The target was FlgN from Sporomusa, possibly a single domain of the full protein. The binding site lay mostly on helices, where small and hydrophobic side chains sat among many charged ones. The binder was a nanobody of 116 residues.

Target sequence: MGQGEDARSCLQRKLEILEEIAAKTETLCRFIPDRKMTGIGRVLRERNVLIDALAAVNAELTGTLAWKSVPDIEPLRQEAAGKQRQILERSRQVLQQAIEEKACIAAELKKSRVHRQVRNQYVTPYKSMLPGCRFNKKG

Starting nanobody: QVQLQESGGGLVQAGGSLRLSCVASGRTISTDVMVWFRQAPGKERKFVAAIRDDTAAYAESVKGRFTISRDNAKNTVHLQMNSLKPEDTAVYYCHSFERGSGRIYWGKGTQVTVSS

A model of the two together, with the target as the first chain:
Amino acid sequence: MGQGEDARSCLQRKLEILEEIAAKTETLCRFIPDRKMTGIGRVLRERNVLIDALAAVNAELTGTLAWKSVPDIEPLRQEAAGKQRQILERSRQVLQQAIEEKACIAAELKKSRVHRQVRNQYVTPYKSMLPGCRFNKKG
Amino acid sequence: QVQLQESGGGLVQAGGSLRLSCVASGRTISTDVMVWFRQAPGKERKFVAAIRDDTAAYAESVKGRFTISRDNAKNTVHLQMNSLKPEDTAVYYCHSFERGSGRIYWGKGTQVTVSS
Repeated sequence: MGQGEDARSCLQRKLEILEEIAAKTETLCRFIPDRKMTGIGRVLRERNVLIDALAAVNAELTGTLAWKSVPDIEPLRQEAAGKQRQILERSRQVLQQAIEEKACIAAELKKSRVHRQVRNQYVTPYKSMLPGCRFNKKG
Repeated sequence: QVQLQESGGGLVQAGGSLRLSCVASGRTISTDVMVWFRQAPGKERKFVAAIRDDTAAYAESVKGRFTISRDNAKNTVHLQMNSLKPEDTAVYYCHSFERGSGRIYWGKGTQVTVSS
């Protein structure tokens, strides 16, 4: 059962995980204008777990030769690829929104400083959203 | 030889609860991404919940009703299933993803049947 699950089932699981990632991405879009900093941090961590689950499905697809023998698999492969591309574009839009609102929020959407800035409780006062959003002497 | 073994399935009335366990042997899963999937009769296998370290994520259809957790001392992952509905009826599969190697392991599944 776990061995030899065909590529169709694996692609359907990929699509479902992509839908969950999309939902978390939309939650970020809603939280950013409201400056829900603790919620943003939590949702980013939850989204990362889903991205790890996606990586597992992608590894399954890469490691199995069964997808080459499944009839009419190409439309499903294209659907999954299209959905992933759509999520990546939406993620870029959410990142751009965060940059326009606050540089510190954009830094938190990137992986480098998210936990430390959120845990510090002093991440980015609203009034410093332009050059003061950097973590140097302005932030 | 790596083995994942699920347990805790059974027949339960709607509104009831079950707790599934997945015990791993042959390797330590404490750093893996652990995932529950389920497969209803005649349907494809669907994502339920995932956990990495102490952070969990859920399918929207089960959020608020199911809780995934990990007991690293027992090399075990659990799925607490509350407020069960007939549409939760499925075989539930434990899945392990080894992040460094990319290796994947599957359990054999445990049946959950929710009667109205």

Numbering runs sequentially along each chain and follows no antibody scheme. All structures and binding outcomes were computed, and none was measured. Each round mutated the running best nanobody and was compared with it.

The first round tried Ile104Asn in CDR3, where the isoleucine packed against the target's Ala59 and Glu60. Under this mutation, predicted affinity moved upward, and the variant became the running best. The asparagine only grazed the target's Ala56, Ala59 and Glu60, so tighter packing did not explain the gain. A polar amide may have been a better neighbour for the acidic glutamate.

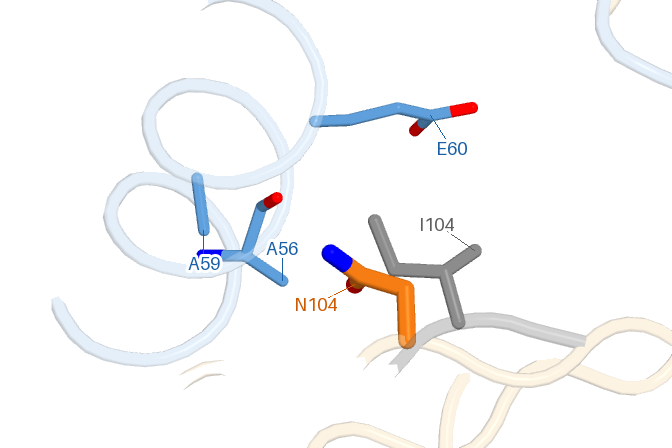
Ile104Asn beside the target's Ala56, Ala59 and Glu60, with the old side chain gray, the new one orange and target residues blue. Throughout, dashed lines are the polar contacts of just the one model drawn; only those that persist from model to model count as bonds in the text.

Round two made Ala50Ile in CDR2, at an alanine that brushed the target's Val49 and Ala53. Introducing it sharply lowered predicted affinity, and it was discarded. No reliable bound arrangement emerged, leaving no new contacts to inspect. There was probably too little room for a branched side chain.

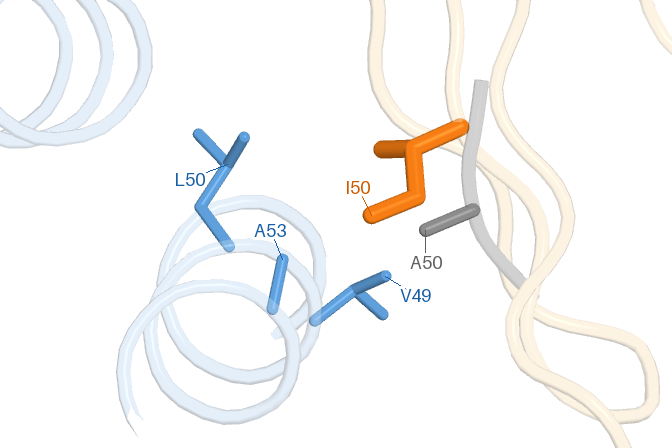
Ala50Ile with the target's Val49, Leu50 and Ala53.

Round three combined Phe97Ile + Gly102Asp in CDR3. The phenylalanine rested on the target's Ala55, Ala56 and Ala59, while the glycine just reached that same Ala59. The pair was expected to weaken binding greatly and was dropped. The complex could not be modelled with confidence, and this round alone could not separate the two mutations.

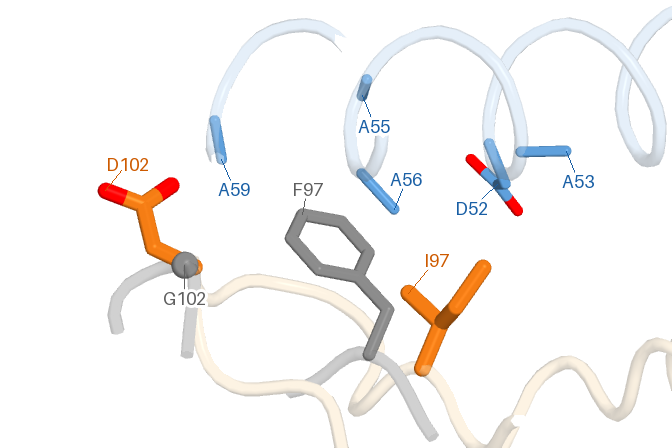
Phe97Ile + Gly102Asp near the target's Ala55, Ala56 and Ala59.

Round four applied Phe97Leu alone, replacing the ring over those target alanines with another hydrophobic group. It was predicted to be highly detrimental and was not kept. The nanobody found no convincing placement. Alanines leave a shallow surface, which a broad, flat ring probably covered better than leucine could.

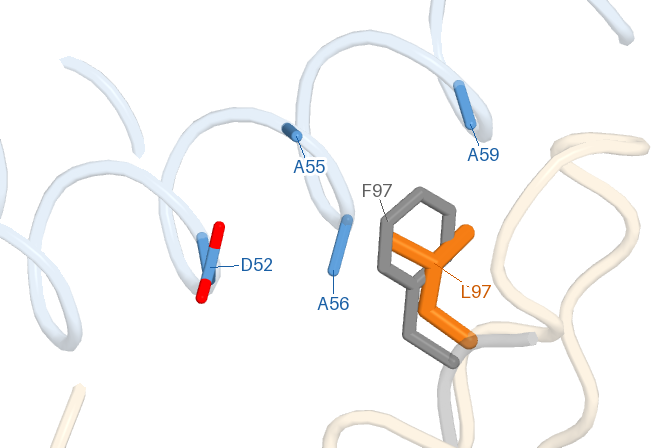
Phe97Leu with the target's Asp52, Ala55, Ala56 and Ala59.

Round five tested Phe97Ile by itself against the same alanine patch. Modelled affinity fell steeply, so the phenylalanine stayed. Again there was no dependable complex, suggesting that hydrophobicity could not substitute for the ring's size and shape. This mutation was enough to account for round three, leaving the effect of Gly102Asp unknown.

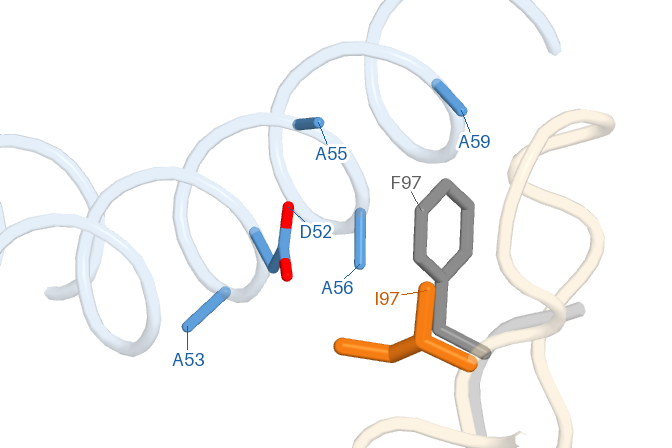
Phe97Ile with the target's Ala53, Ala55, Ala56 and Ala59.

Round six paired Ala56Ile + Phe97Leu. The nanobody's Ala56, in CDR2, lightly touched the target's Glu46, and its Phe97 covered the alanine patch. Introducing both greatly lowered predicted affinity, and neither was retained. The binding geometry was unresolved. Since Phe97Leu had done similar harm alone, the round showed only that Ala56Ile did not rescue it.

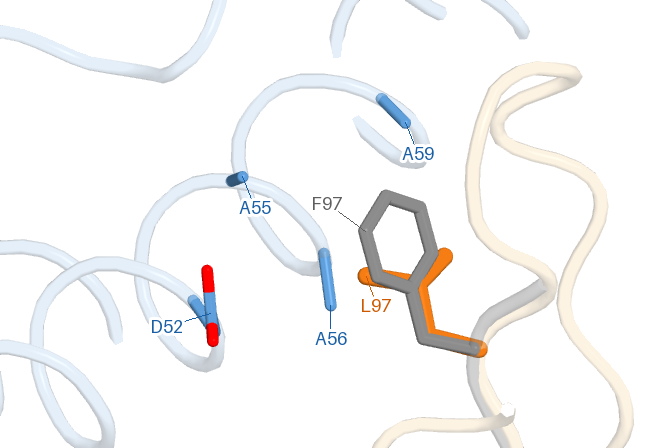
Phe97Leu, laid onto the earlier design's pose, near the target's Ala55, Ala56 and Ala59.

Round seven brought Arg52Tyr + Ala59Tyr into CDR2. The arginine packed against the target's Asp52 and formed a salt bridge with it, while the alanine skimmed the target's Glu20. Binding was expected to be much weaker, and the pair was set aside. No trustworthy complex formed in the model. Losing the charge pair or accommodating either bulky ring could have been responsible.

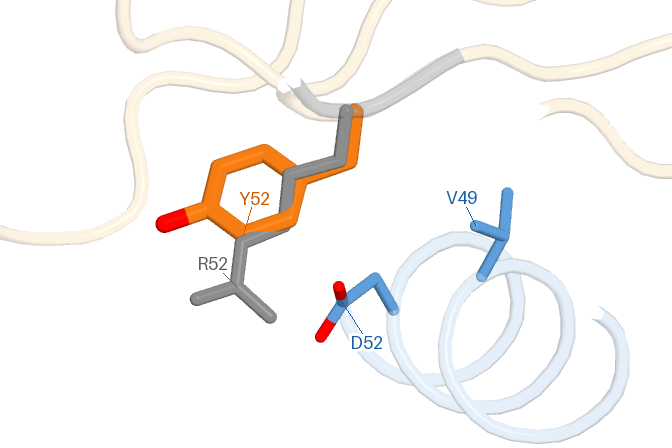
Arg52Tyr beside the target's Val49 and Asp52.

Round eight tried Ala57Lys + Gly102Ala. The CDR2 alanine sat against the target's Val49 and Leu50, and the glycine lay at the edge of the target's Ala59. The combination was predicted to be strongly detrimental and was abandoned. Its placement was uncertain. A charged lysine may have suited the hydrophobic patch poorly, but neither mutation was tested alone.

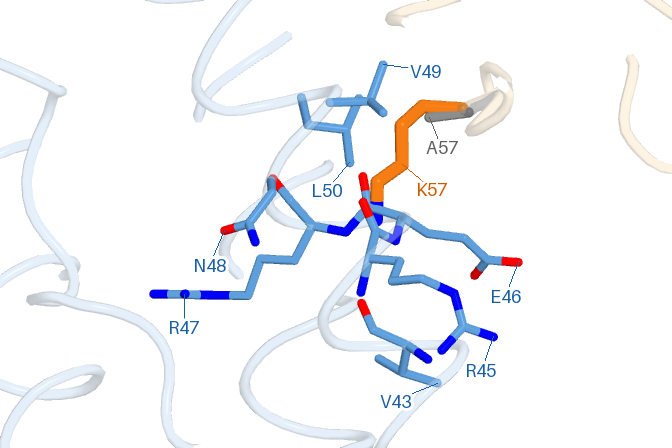
Ala57Lys, laid onto the earlier design's pose, near the target's Glu46, Val49 and Leu50.

Round nine made Gly102Arg, at the glycine that scarcely met the target's Ala59. Computed affinity rose, and this became the running best, with Asn104 carried along. The arginine packed onto that alanine, and the nanobody's Ala57 gained contact with the target's Glu46. No salt bridge appeared for the arginine, so its long hydrocarbon stem probably helped by supplying surface that glycine lacked.

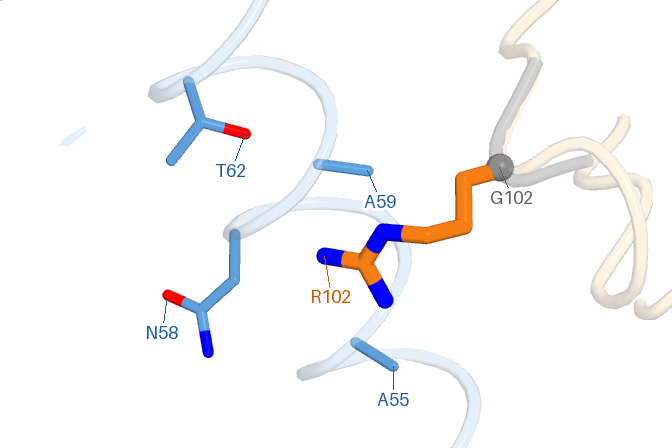
Gly102Arg with the target's Ala55, Asn58, Ala59 and Thr62.

Round ten introduced Ile29Val in CDR1, where the isoleucine had no consistent target contact. Predicted affinity stayed about the same, and the running best stood. Valine also remained clear of the target, which likely explained the indifference. Elsewhere, the nanobody's Glu44 lost its hydrogen bond and packing with the target's Ser9, at no evident cost.

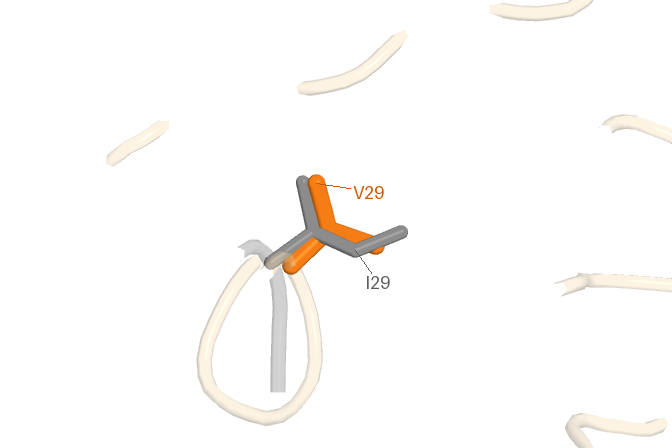
Ile29Val, with no target residue close enough to be drawn.

Round eleven joined Val33His + Asn104His. The CDR1 valine packed on the target's Asp52, and in the running best the asparagine hydrogen-bonded to the backbone of the target's Ala56. The pair was expected to weaken binding severely and was rejected. No credible docking remained. Either histidine might have crowded its neighbours, or the asparagine's hydrogen bond might have been lost.

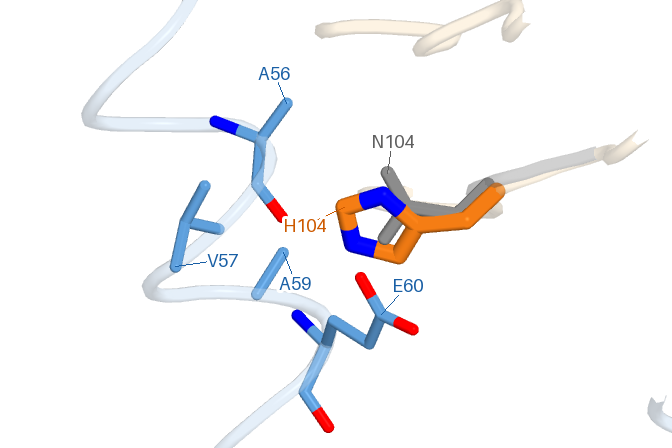
Asn104His, laid onto the earlier design's pose, near the target's Ala56, Ala59 and Glu60.

Round twelve tested Ala50Ser + Arg52Lys. The alanine grazed the target's Val49, and the arginine held its salt bridge to the target's Asp52. These mutations were predicted to be very detrimental and were not adopted. The model settled on no reliable arrangement, even with the positive charge preserved. A hydroxyl beside a hydrophobic residue, or lysine's different reach and geometry, could have been the cause.

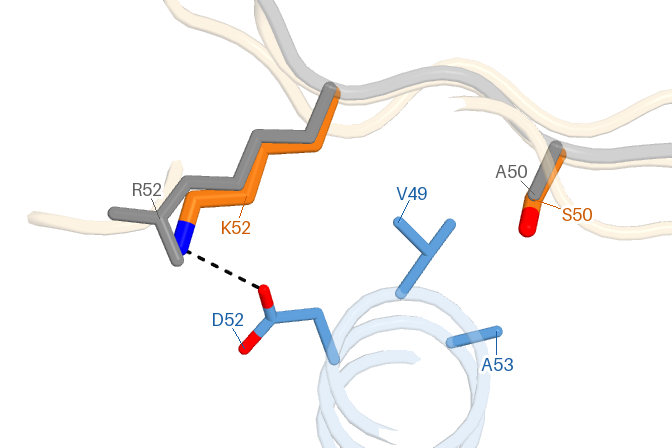
Ala50Ser + Arg52Lys with the target's Val49, Asp52 and Ala53.

Round thirteen made Ala57Leu, where the alanine now packed against the target's Glu46, Val49 and Leu50. Modelled affinity hardly moved, so alanine was kept. Leucine touched the same residues. The nanobody's Arg52, Thr55 and Asn104 gained packing, but its Phe47 lost contact with the target's Leu50 and a backbone hydrogen bond to the target's Glu16. Gains and losses may have cancelled.

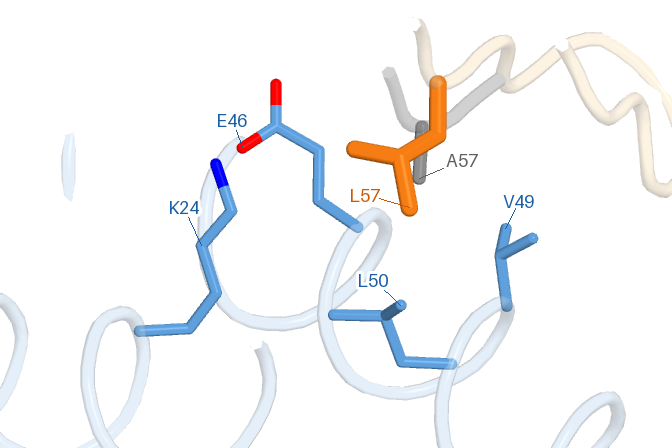
Ala57Leu among the target's Lys24, Glu46, Val49 and Leu50.

Round fourteen tried Thr55Phe in CDR2, at a threonine lying against the target's Arg45 and Val49. Introducing it left predicted affinity roughly unchanged, and it was not carried forward. The ring packed on the arginine but lost the valine, so the added bulk apparently bought no better fit.

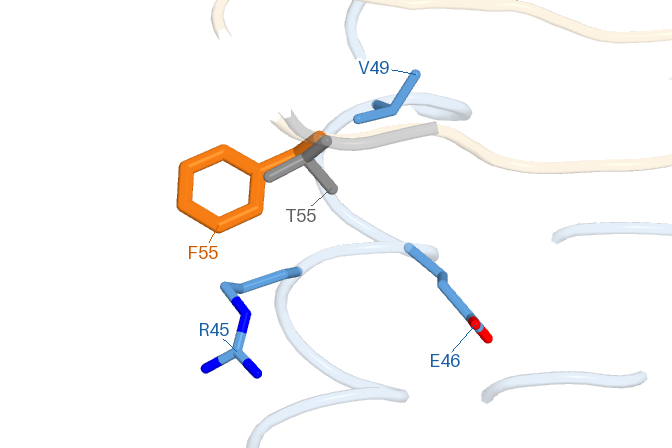
Thr55Phe beside the target's Arg45, Glu46 and Val49.

Round fifteen applied Thr55Arg to the same threonine, over the target's Arg45 and Val49. It was expected to leave binding about as it was, and the running best held. The new arginine lost the valine and packed against the target's Arg45, bringing like charges together. Salt bridges elsewhere may have compensated, linking the nanobody's Glu60 to the target's Lys24 and the nanobody's Lys63 to the target's Glu46.

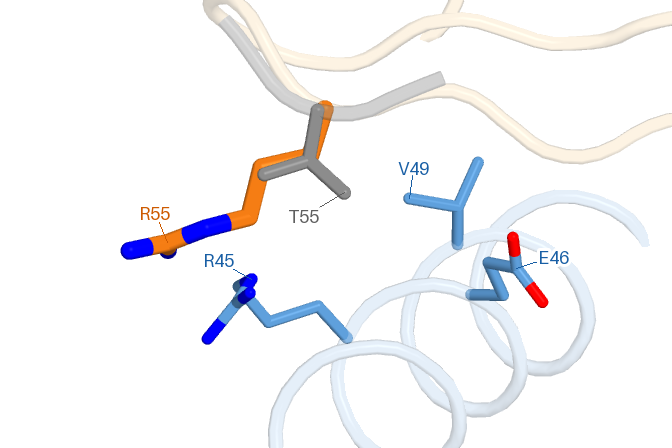
Thr55Arg beside the target's Arg45, Glu46 and Val49.

Round sixteen combined Arg52Asn + Thr55Ile, replacing the salt-bridge partner of the target's Asp52 and the threonine on the target's Arg45 and Val49. The pair was predicted to be beneficial and entered the running best. Asparagine hydrogen-bonded to the aspartate, showing that the salt bridge was dispensable in this combination. Isoleucine kept both of threonine's contacts, perhaps with a better hydrophobic match. Neither mutation was isolated, so the credit belonged to the pair.

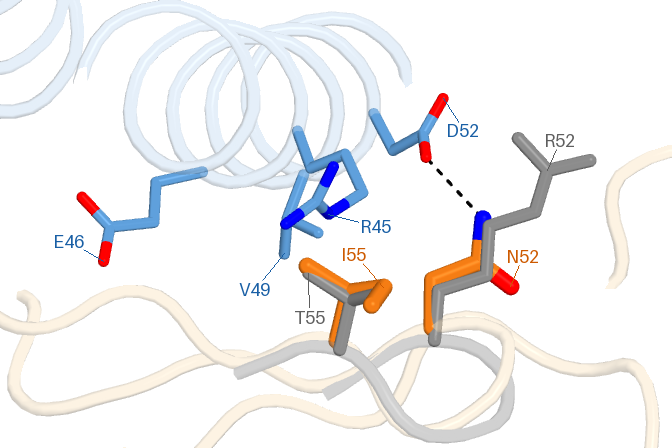
Arg52Asn + Thr55Ile with the target's Arg45, Glu46, Val49 and Asp52.

Round seventeen made Ala50Thr, at the alanine lightly touching the target's Val49 and Ala53. Predicted affinity moved downward, and alanine was retained. Threonine packed on both residues, but the nanobody's Ala57 lost contact with the target's Val49. As with isoleucine, a larger side chain here may have pushed the surfaces apart.

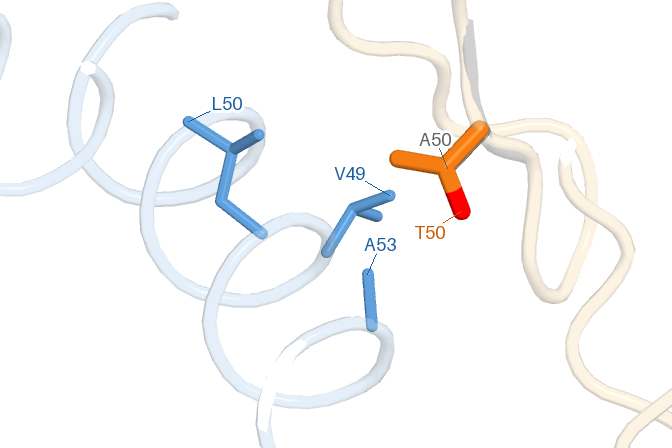
Ala50Thr with the target's Val49, Leu50 and Ala53.

The overall best design came from round sixteen and carried Arg52Asn + Thr55Ile + Gly102Arg + Ile104Asn. It was predicted to bind far better than the starting nanobody, though its modelled interface earned only moderate confidence.

Final nanobody: QVQLQESGGGLVQAGGSLRLSCVASGRTISTDVMVWFRQAPGKERKFVAAINDDIAAYAESVKGRFTISRDNAKNTVHLQMNSLKPEDTAVYYCHSFERGSRRNYWGKGTQVTVSS

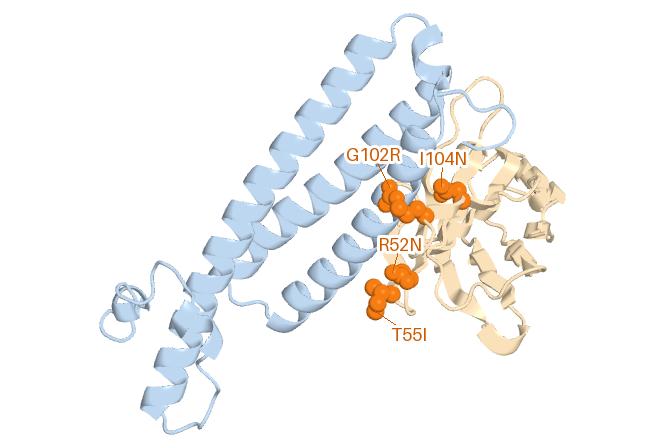
The whole final complex, with the target pale blue, the nanobody pale orange and the side chains that differ from the start as orange spheres.

Taken together, the predictions favored covering the target's Ala55, Ala56 and Ala59 with the nanobody's aromatic Phe97, supported by the long Arg102 and polar Asn104. Around the target's Val49, they favored a small alanine at nanobody position 50 and accepted alanine or leucine at 57. They also favored Asn52 and Ile55 as a pair, offering a hydrogen bond to the target's Asp52 and hydrophobic packing on its Arg45 and Val49.

The nanobody's framework carried much of the remaining interface, although it was never mutated. Its Phe37, Arg45 and Trp106 packed on the target's Arg13, Trp106 also hydrogen-bonded to the target's Glu60, and Phe47 covered the target's Ile17 and Leu50. The predictions argued most clearly against swapping the nanobody's Phe97 for leucine or isoleucine and against enlarging its Ala50. Tyrosine or lysine at 52, lysine at 57 and histidine at 33 or 104 were suspect too, but only as members of pairs that fared badly.